# Reading the interface of a two-helix minibinder

The starting design is a 64-residue minibinder that lays two helices against its target, a phosphopantetheine attachment site from Thermomonosporaceae. All structures and binding effects described here are inferred by computation, not observed in experiments.

Target sequence: MTRSETISHDELQSWLLDRIAFYLDRPAENIDPAVELARYGVDSVYAISIISDIEDHLQVEVDVAEARRRETVTDLTDYLLDLVA

Starting binder: SEEERRKRARRIAIIIRLLPRLTSKPRRLIRAGSPRNREEIAVIIALIKEFIAELIMLIREAMQ

A model of the two together, with the target as the first chain:
């Protein structure tokens, strides 16, 4: 159902990389979590789709504007862990 | 080309699945009634308009 209560940074980050890889149609290992997602071609459609997936996965409502301000997977992971803490 | 058609179809499918989720957010934020939600509602409505416009364009291209 939900795994938000005990999810680790590494688990959430890996999950995010897999979802982003899905939208970009490329291997997750090719996405550096410290590089800006915009450099990989993540646009508004993909960003909002990823936010929707996050809401389903973590069972929380996510502020779109705040989530989009996170430029990298690492920053987004940190924000999400703080949100569900 | 075949690759271009595949990429367009994939993007259409993503937008179609995304729009219902995105359109439900303003309704929930308005119902909550907080003035702080006004900016987020405006951002989401702008995104909905942008995505609908892109969807229409992609469908017209697919119908050529």
């Amino acid at each position: 159902m939900t795994r938000s209560e005990t999810i680790s940074h590494d688990e959430l980050q890996s999950w995010l990389l897999d979802r982003i890889a899905f939208y970009l149609d490329r291997p997750a290992e090719n996405i550096d979590p410290a590089v800006e997602l915009a450099r990989y071609g993540v646009d508004s459609v993909y960003a909002i789709s990823i936010i929707s997936d996050i809401e389903d996965h973590l069972q929380v409502e996510v502020d779109v504007a705040e989530a989009r301000r996170r430029e990298t997977v690492t920053d987004l992971t940190d924000y999400l862990l703080d949100l569900v803490a | 080309s075949e690759e271009e058609r595949r990429k367009r179809a994939r993007r259409i499918a993503i937008i179609i699945r995304l729009l219902p989720r995105l359109t439900s957010k303003p309704r929930r934020l308005i119902r909550a009634g907080s003035p702080r939600n006004r900016e987020e509602i405006a951002v989401i409505i702008a995104l909905i308009k942008e995505f609908i416009a892109e969807l229409i364009m992609l469908i017209r291209e697919a119908m050529q």

On the binder's first helix, R10 and I14 meet target F22 and Y23, while R11 pairs with target D43. Binder I15, L18 and L22 join L47 and F51 from the second helix to cover target V45 and I48. Further along, binder R21, K25 and R28 face an acidic patch formed by target E55, D56 and E61.

Each round makes replacements in the incumbent, the best binder so far, which at first is the starting design.

## The rim and the acidic patch

Problem 1. What does E54→D, on the second helix, do to the design?

Solution. Predicted affinity falls sharply, and the incumbent stays. Binder E54 only grazes target V45, yet the aspartate variant has no reliable modelled placement. Aspartate keeps the charge but is shorter and less suited to a helix, so it may unsettle the binder. The contacts alone do not explain so large a loss.

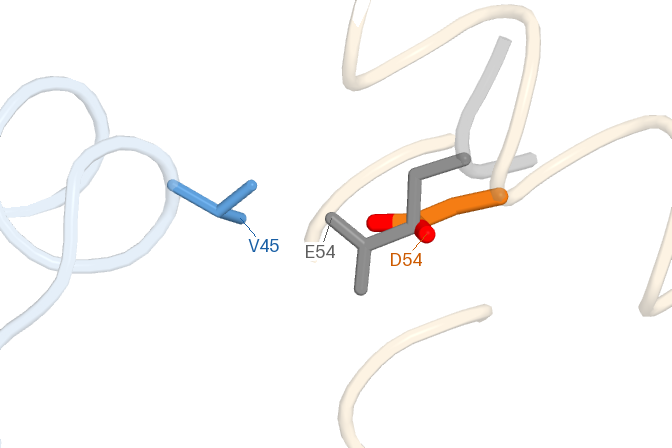
E54→D is shown beside target V45, with the old side chain in gray, the new one in orange and the target in blue. Only one of the repeated predictions is pictured each time, with dashes for its possible hydrogen bonds; the text goes by what most predictions agree on, which may be fewer bonds.

Problem 2. R21→E reverses a charge on the first helix. How does computed binding respond?

Solution. It is essentially unchanged, and the replacement is not kept. Binder R21 hydrogen-bonds to target S52 and forms salt bridges with target E55 and D56. Glutamate keeps the hydrogen bond, loses the bridges and puts a like charge near D56. This tolerance suggests that those bridges add little net benefit.

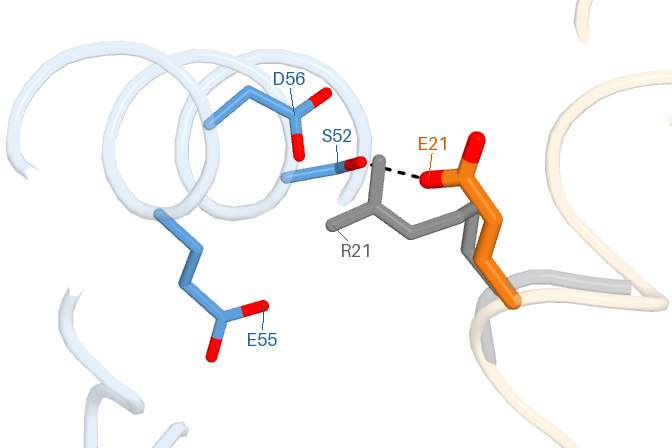
R21→E appears with target S52, E55 and D56.

Problem 3. How does K25→N, a turn further along the same helix, fare?

Solution. Computed binding goes down steeply, so lysine stays. Binder K25 forms salt bridges with target E55 and E61, hydrogen-bonds to the backbone of target V62 and rests against target V64. With asparagine, no dependable complex is predicted. A short, neutral amide probably cannot replace lysine's combination of reach and charge.

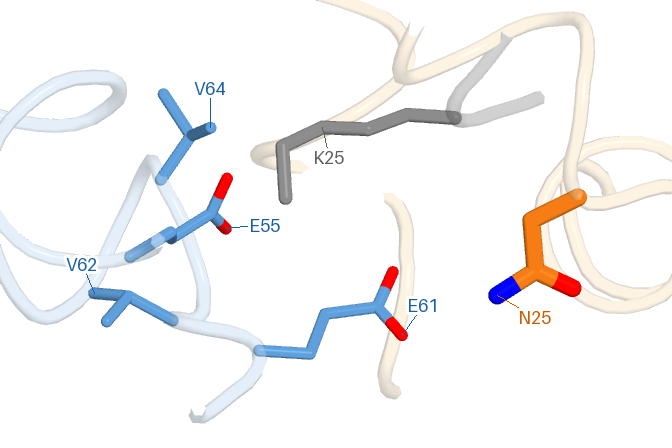
K25→N is overlaid on the incumbent's pose, near target E55, E61, V62 and V64.

Problem 4. What follows from R10→K + E50→L + E54→F, which alters both helices?

Solution. The round brings a large fall in predicted affinity and is discarded. In the incumbent, R10 hydrogen-bonds to the backbone of target F22 and Y23, while binder E50 and E54 just brush target S44 and V45, respectively. The variant shortens the donor and makes the rim greasier, and its placement becomes uncertain. No single replacement can be blamed.

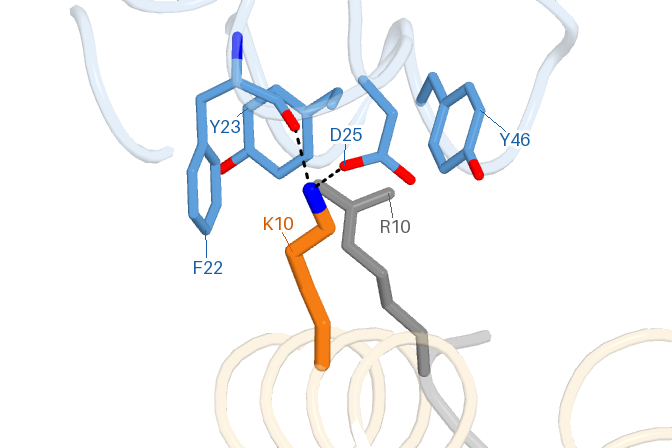
R10→K is drawn with target F22, Y23, D25 and Y46.

## The hydrophobic patch around target I48

Problem 5. L47→E + E50→W + F51→W remodels the second helix. What is the result?

Solution. Predicted affinity falls far below the incumbent's, and none of the three is kept. Binder L47 lies against target I48, binder F51 covers target S44, V45 and I48, and binder E50 sits at the fringe. The variant has no trustworthy pose. A charge beside the hydrophobic patch and crowding by the tryptophans are both plausible causes.

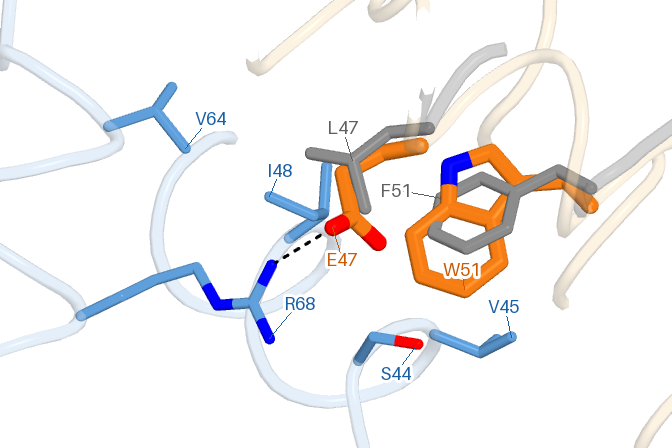
F51→W and L47→E are shown among target S44, V45, I48, V64 and R68.

Problem 6. How does R28→E + E39→K + F51→H compare with the incumbent?

Solution. Computed binding goes down heavily, leaving the incumbent in place. Binder R28 pairs with target E61, binder E39 has no lasting partner, and binder F51 caps the hydrophobic patch. The new contacts cannot be assigned reliably. Glutamate could repel target E61, and histidine offers a more polar ring, but this round cannot separate the effects.

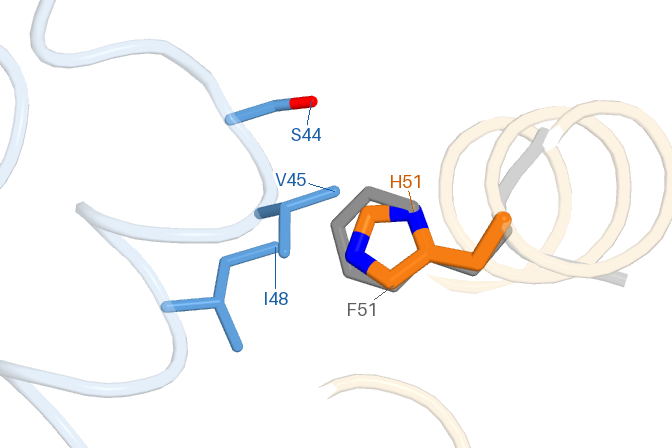
F51→H is seen with target S44, V45 and I48.

Problem 7. What happens with F51→R alone?

Solution. A steep fall in predicted affinity keeps phenylalanine in the design. Its ring sits on target S44, V45 and I48, whereas the arginine variant finds no convincing position. The patch appears to prefer a flat, nonpolar cover to a flexible, charged one, which also fits the histidine variant.

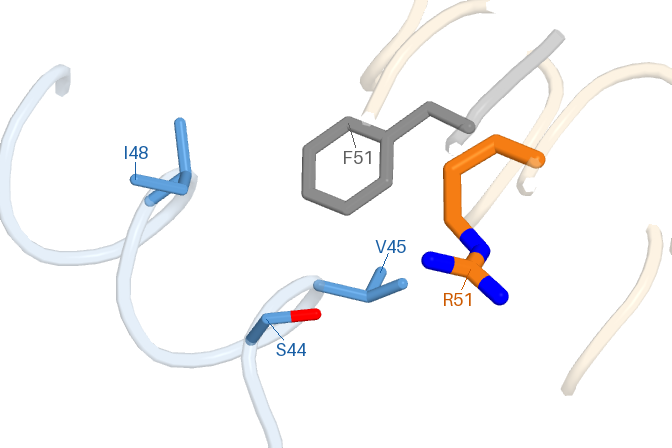
Target S44, V45 and I48 accompany F51→R.

## Along the two helices

Problem 8. Where does R10→T + R11→I + I44→M leave computed binding?

Solution. It goes down by a wide margin, and the set is dropped. Binder R10 reaches the backbone of target F22 and Y23, binder R11 pairs with target D43 while leaning on V45, and binder I44 touches target V64. No clear binding mode remains. Losing both arginines' polar contacts is a likely cause, though methionine may contribute.

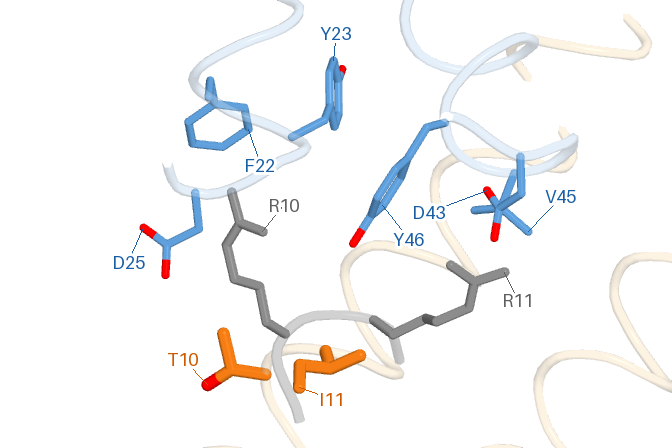
R10→T and R11→I are laid onto the incumbent's pose beside target F22, Y23, D25, D43, V45 and Y46.

Problem 9. I12→M exchanges one nonpolar side chain for another on the first helix. What is its effect?

Solution. Predicted affinity falls greatly, so isoleucine remains. Neither side chain contacts the target consistently, but the binder shifts. Its K25 leaves target E61, V62 and V64 and pairs with target D56, while its R10 and R21 pick up target D25 and D53, respectively. Methionine may alter the binder's internal packing, and the new contacts apparently fail to compensate.

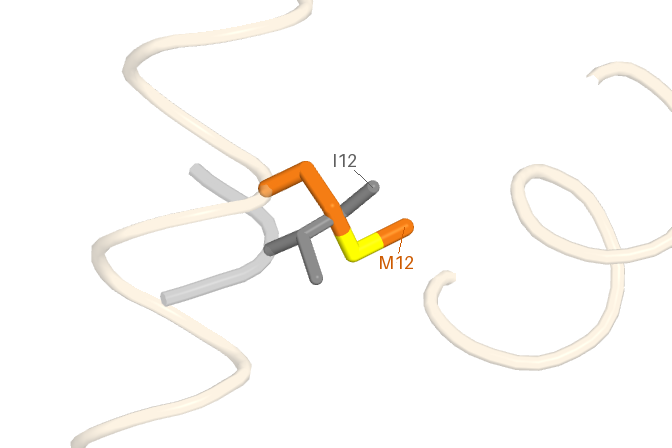
I12→M is shown with no target residue close enough to draw.

Problem 10. What does a ring do at binder position 25, in K25→H?

Solution. Computed binding goes down sharply, and the incumbent stands. Lysine's links to target E55, E61, V62 and V64 give way to an uncertain pose. Like asparagine, histidine is shorter than lysine and largely uncharged, which supports the inference that this site needs a long, positive side chain.

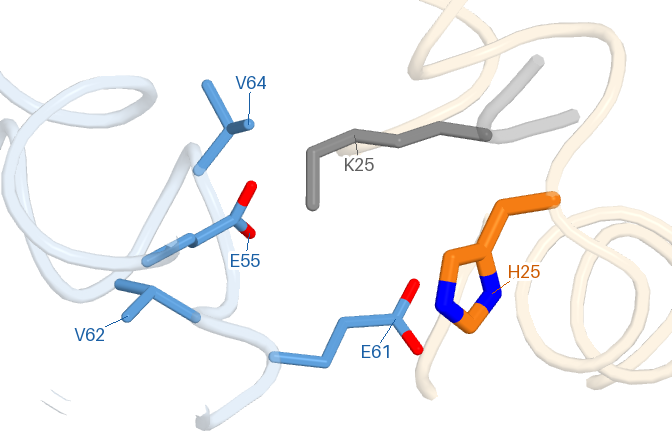
K25→H is superimposed on the incumbent's pose with target E55, E61, V62 and V64.

Problem 11. How does L47→E behave on its own?

Solution. The fall in predicted affinity is large, and leucine is retained. Binder L47 nestles against target I48, while the glutamate variant cannot be placed with confidence. Burying a carboxylate against a hydrocarbon surface is probably costly. This replacement could suffice to explain round 5, although that does not clear the tryptophans.

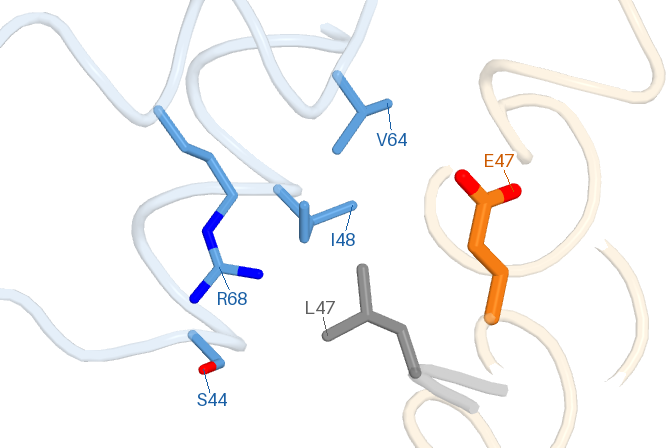
L47→E is set on the incumbent's pose near target S44, I48, V64 and R68.

Problem 12. What comes of R11→F, early in the first helix?

Solution. Computed binding goes far down, so arginine stays. Binder R11 both forms a salt bridge with target D43 and presses against target V45. Phenylalanine could in principle supply the packing but not the charge, and its complex is poorly defined. The salt bridge may therefore matter, or the ring may simply fit badly.

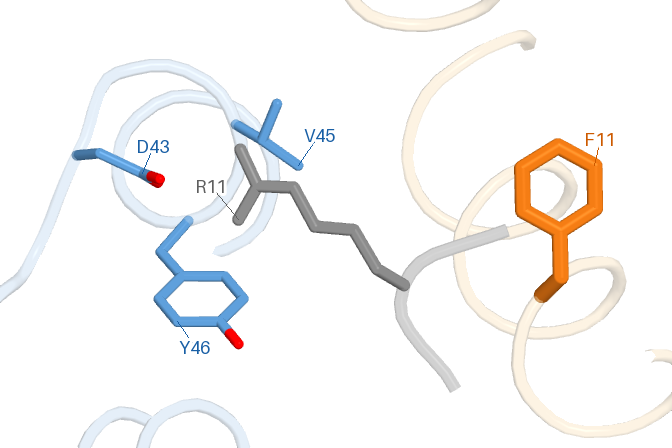
R11→F is overlaid on the incumbent's pose beside target D43, V45 and Y46.

Problem 13. How does the design respond to R11→I + R28→L + E40→D?

Solution. Predicted affinity falls steeply, and nothing is carried forward. The replacements remove the binder's charged partners for target D43 and E61. They also shorten binder E40, which lies against target D63 despite their like charges and hydrogen-bonds to the backbone of target V64. The variant has no settled placement, and any of these changes could contribute.

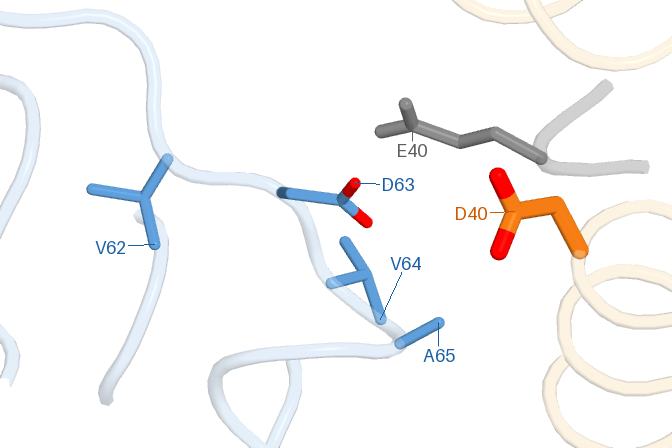
E40→D appears with target V62, D63, V64 and A65.

Problem 14. What is the outcome of L22→H, on the first helix?

Solution. Computed binding goes down a long way, and histidine is rejected. Binder L22 contacts target I48, and with histidine there the model offers no firm arrangement. As at binder position 47, a polar group seems a poor partner for this isoleucine, though the change in shape may also count.

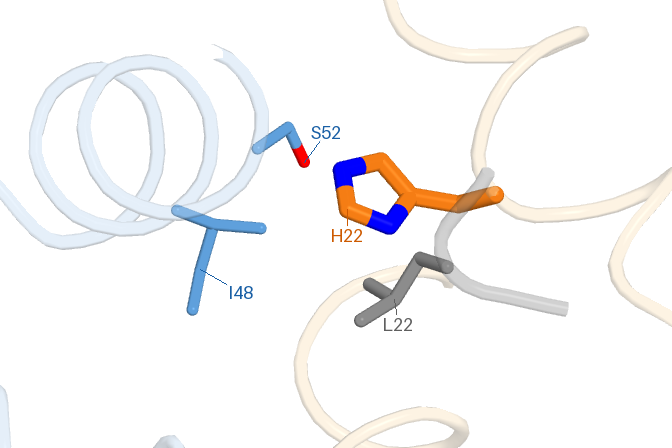
L22→H is drawn beside target I48 and S52.

Problem 15. R28→F + E40→L + L47→F makes the binder more hydrophobic. How does it fare?

Solution. The incumbent holds, because predicted affinity falls heavily. The new side chains cannot reproduce binder R28's salt bridge to target E61 or binder E40's hydrogen bond to target V64, and a bulkier ring replaces the leucine on target I48. With no reliable pose, lost polar contacts cannot be distinguished from crowding.

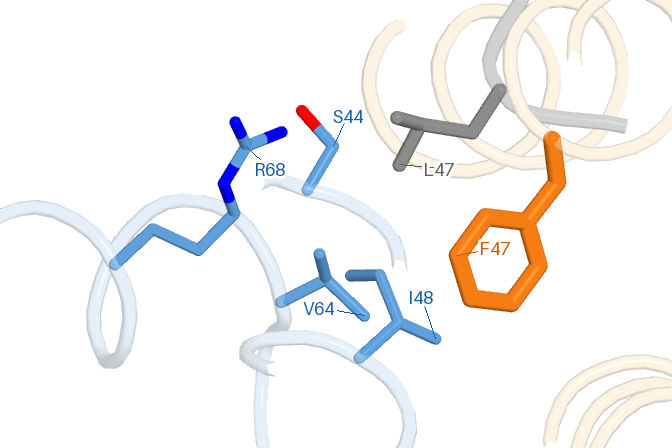
L47→F is placed on the incumbent's pose among target S44, I48, V64 and R68.

## The edge near target F22 and positions off the contact face

Problem 16. What does R10→K do by itself?

Solution. Predicted affinity rises, and this variant becomes the incumbent. Arginine hydrogen-bonds to the backbone of target F22 and Y23. Lysine gives up the Y23 bond but keeps the one to F22, packs against that residue and forms a salt bridge with target D25. Binder R6 also pairs with D25, and these additions plausibly explain the gain. The loss in round 4 thus seems to involve its other replacements.

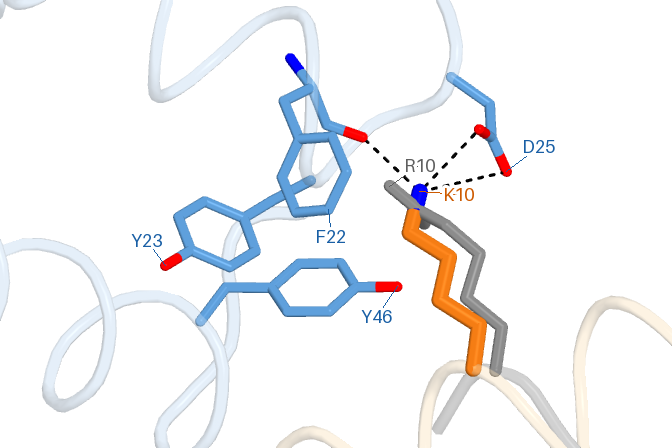
Target F22, Y23, D25 and Y46 are shown around R10→K.

Problem 17. How does K10→R + K49→P + I52→T compare with this incumbent?

Solution. Computed binding goes up, and all three are kept. The restored arginine loses the bridge to target D25, regains the backbone bond to target Y23 and keeps both contacts with target F22. Binder positions 49 and 52, on the second helix, have no persistent target contact before or after. Elsewhere, binder K25 shifts its packing from target V64 to E61, while binder E39 and I44 settle against target A65 and V64, respectively.

Only K49→P + I52→T now distinguishes the design from the start, so that pair appears helpful, though neither can be credited alone. Proline usually disrupts a helix, and here it may adjust how the helix lies.

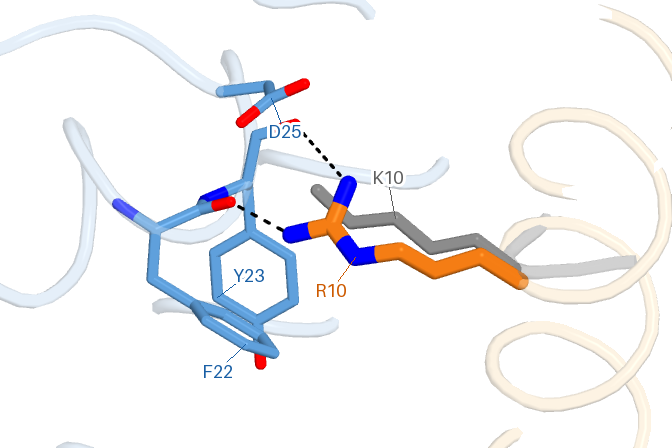
K10→R is seen with target F22, Y23 and D25.

Problem 18. What follows from P26→L, late in the first helix?

Solution. Predicted affinity rises, and leucine joins the incumbent. Neither residue steadily touches the target. However, binder R17 gains a hydrogen bond to target S49, binder K25 moves its packing from target E61 back to V64, and binder I44 loses its contact with V64. Removing proline may make the helix more regular next to K25, an indirect effect that the contacts cannot prove.

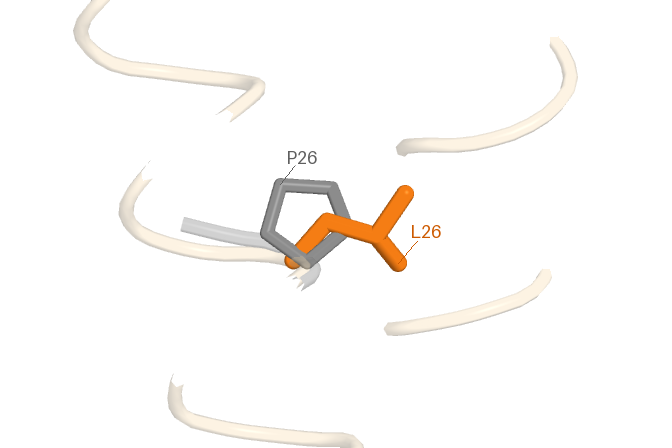
P26→L appears with no target residue near enough to be drawn.

## The whole interface

The best design is that of round 18, which carries P26→L + K49→P + I52→T relative to the start. Its predicted affinity is far higher than the starting design's, and its interface is modelled with confidence.

Final binder: SEEERRKRARRIAIIIRLLPRLTSKLRRLIRAGSPRNREEIAVIIALIPEFTAELIMLIREAMQ

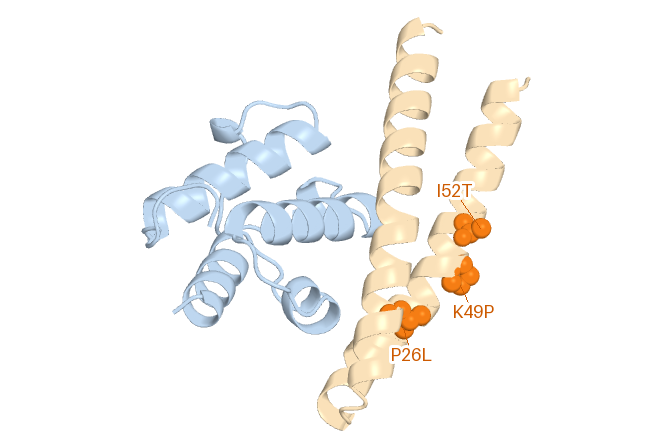
The final complex shows the target in pale blue and the binder in pale orange, with side chains that differ from the start as orange spheres.

The predictions favor a nonpolar cover over target V45 and I48, supplied by binder I15, L18, L22, L47 and F51, with binder I14 against target Y23. Single replacements support leucine at 22 and 47 and phenylalanine at 51, while the other positions in this group are untested.

Around that cover, they favor long, positive side chains: binder R11 for target D43, binder K25 for target E55, E61 and the V62 backbone, and arginine or lysine at position 10 for the target F22 backbone. Binder R28 and E40 add polar contacts, but are changed only in combinations. Binder position 21 tolerates a charge reversal, so a modelled salt bridge is not always important.

At or beyond the rim, the predictions favor keeping binder I12 and E54, along with leucine at 26 and the P49 and T52 pair. They disfavor charged or polar side chains on the hydrophobic patch, shorter neutral ones at binder position 25, and a nonpolar one in place of binder R11.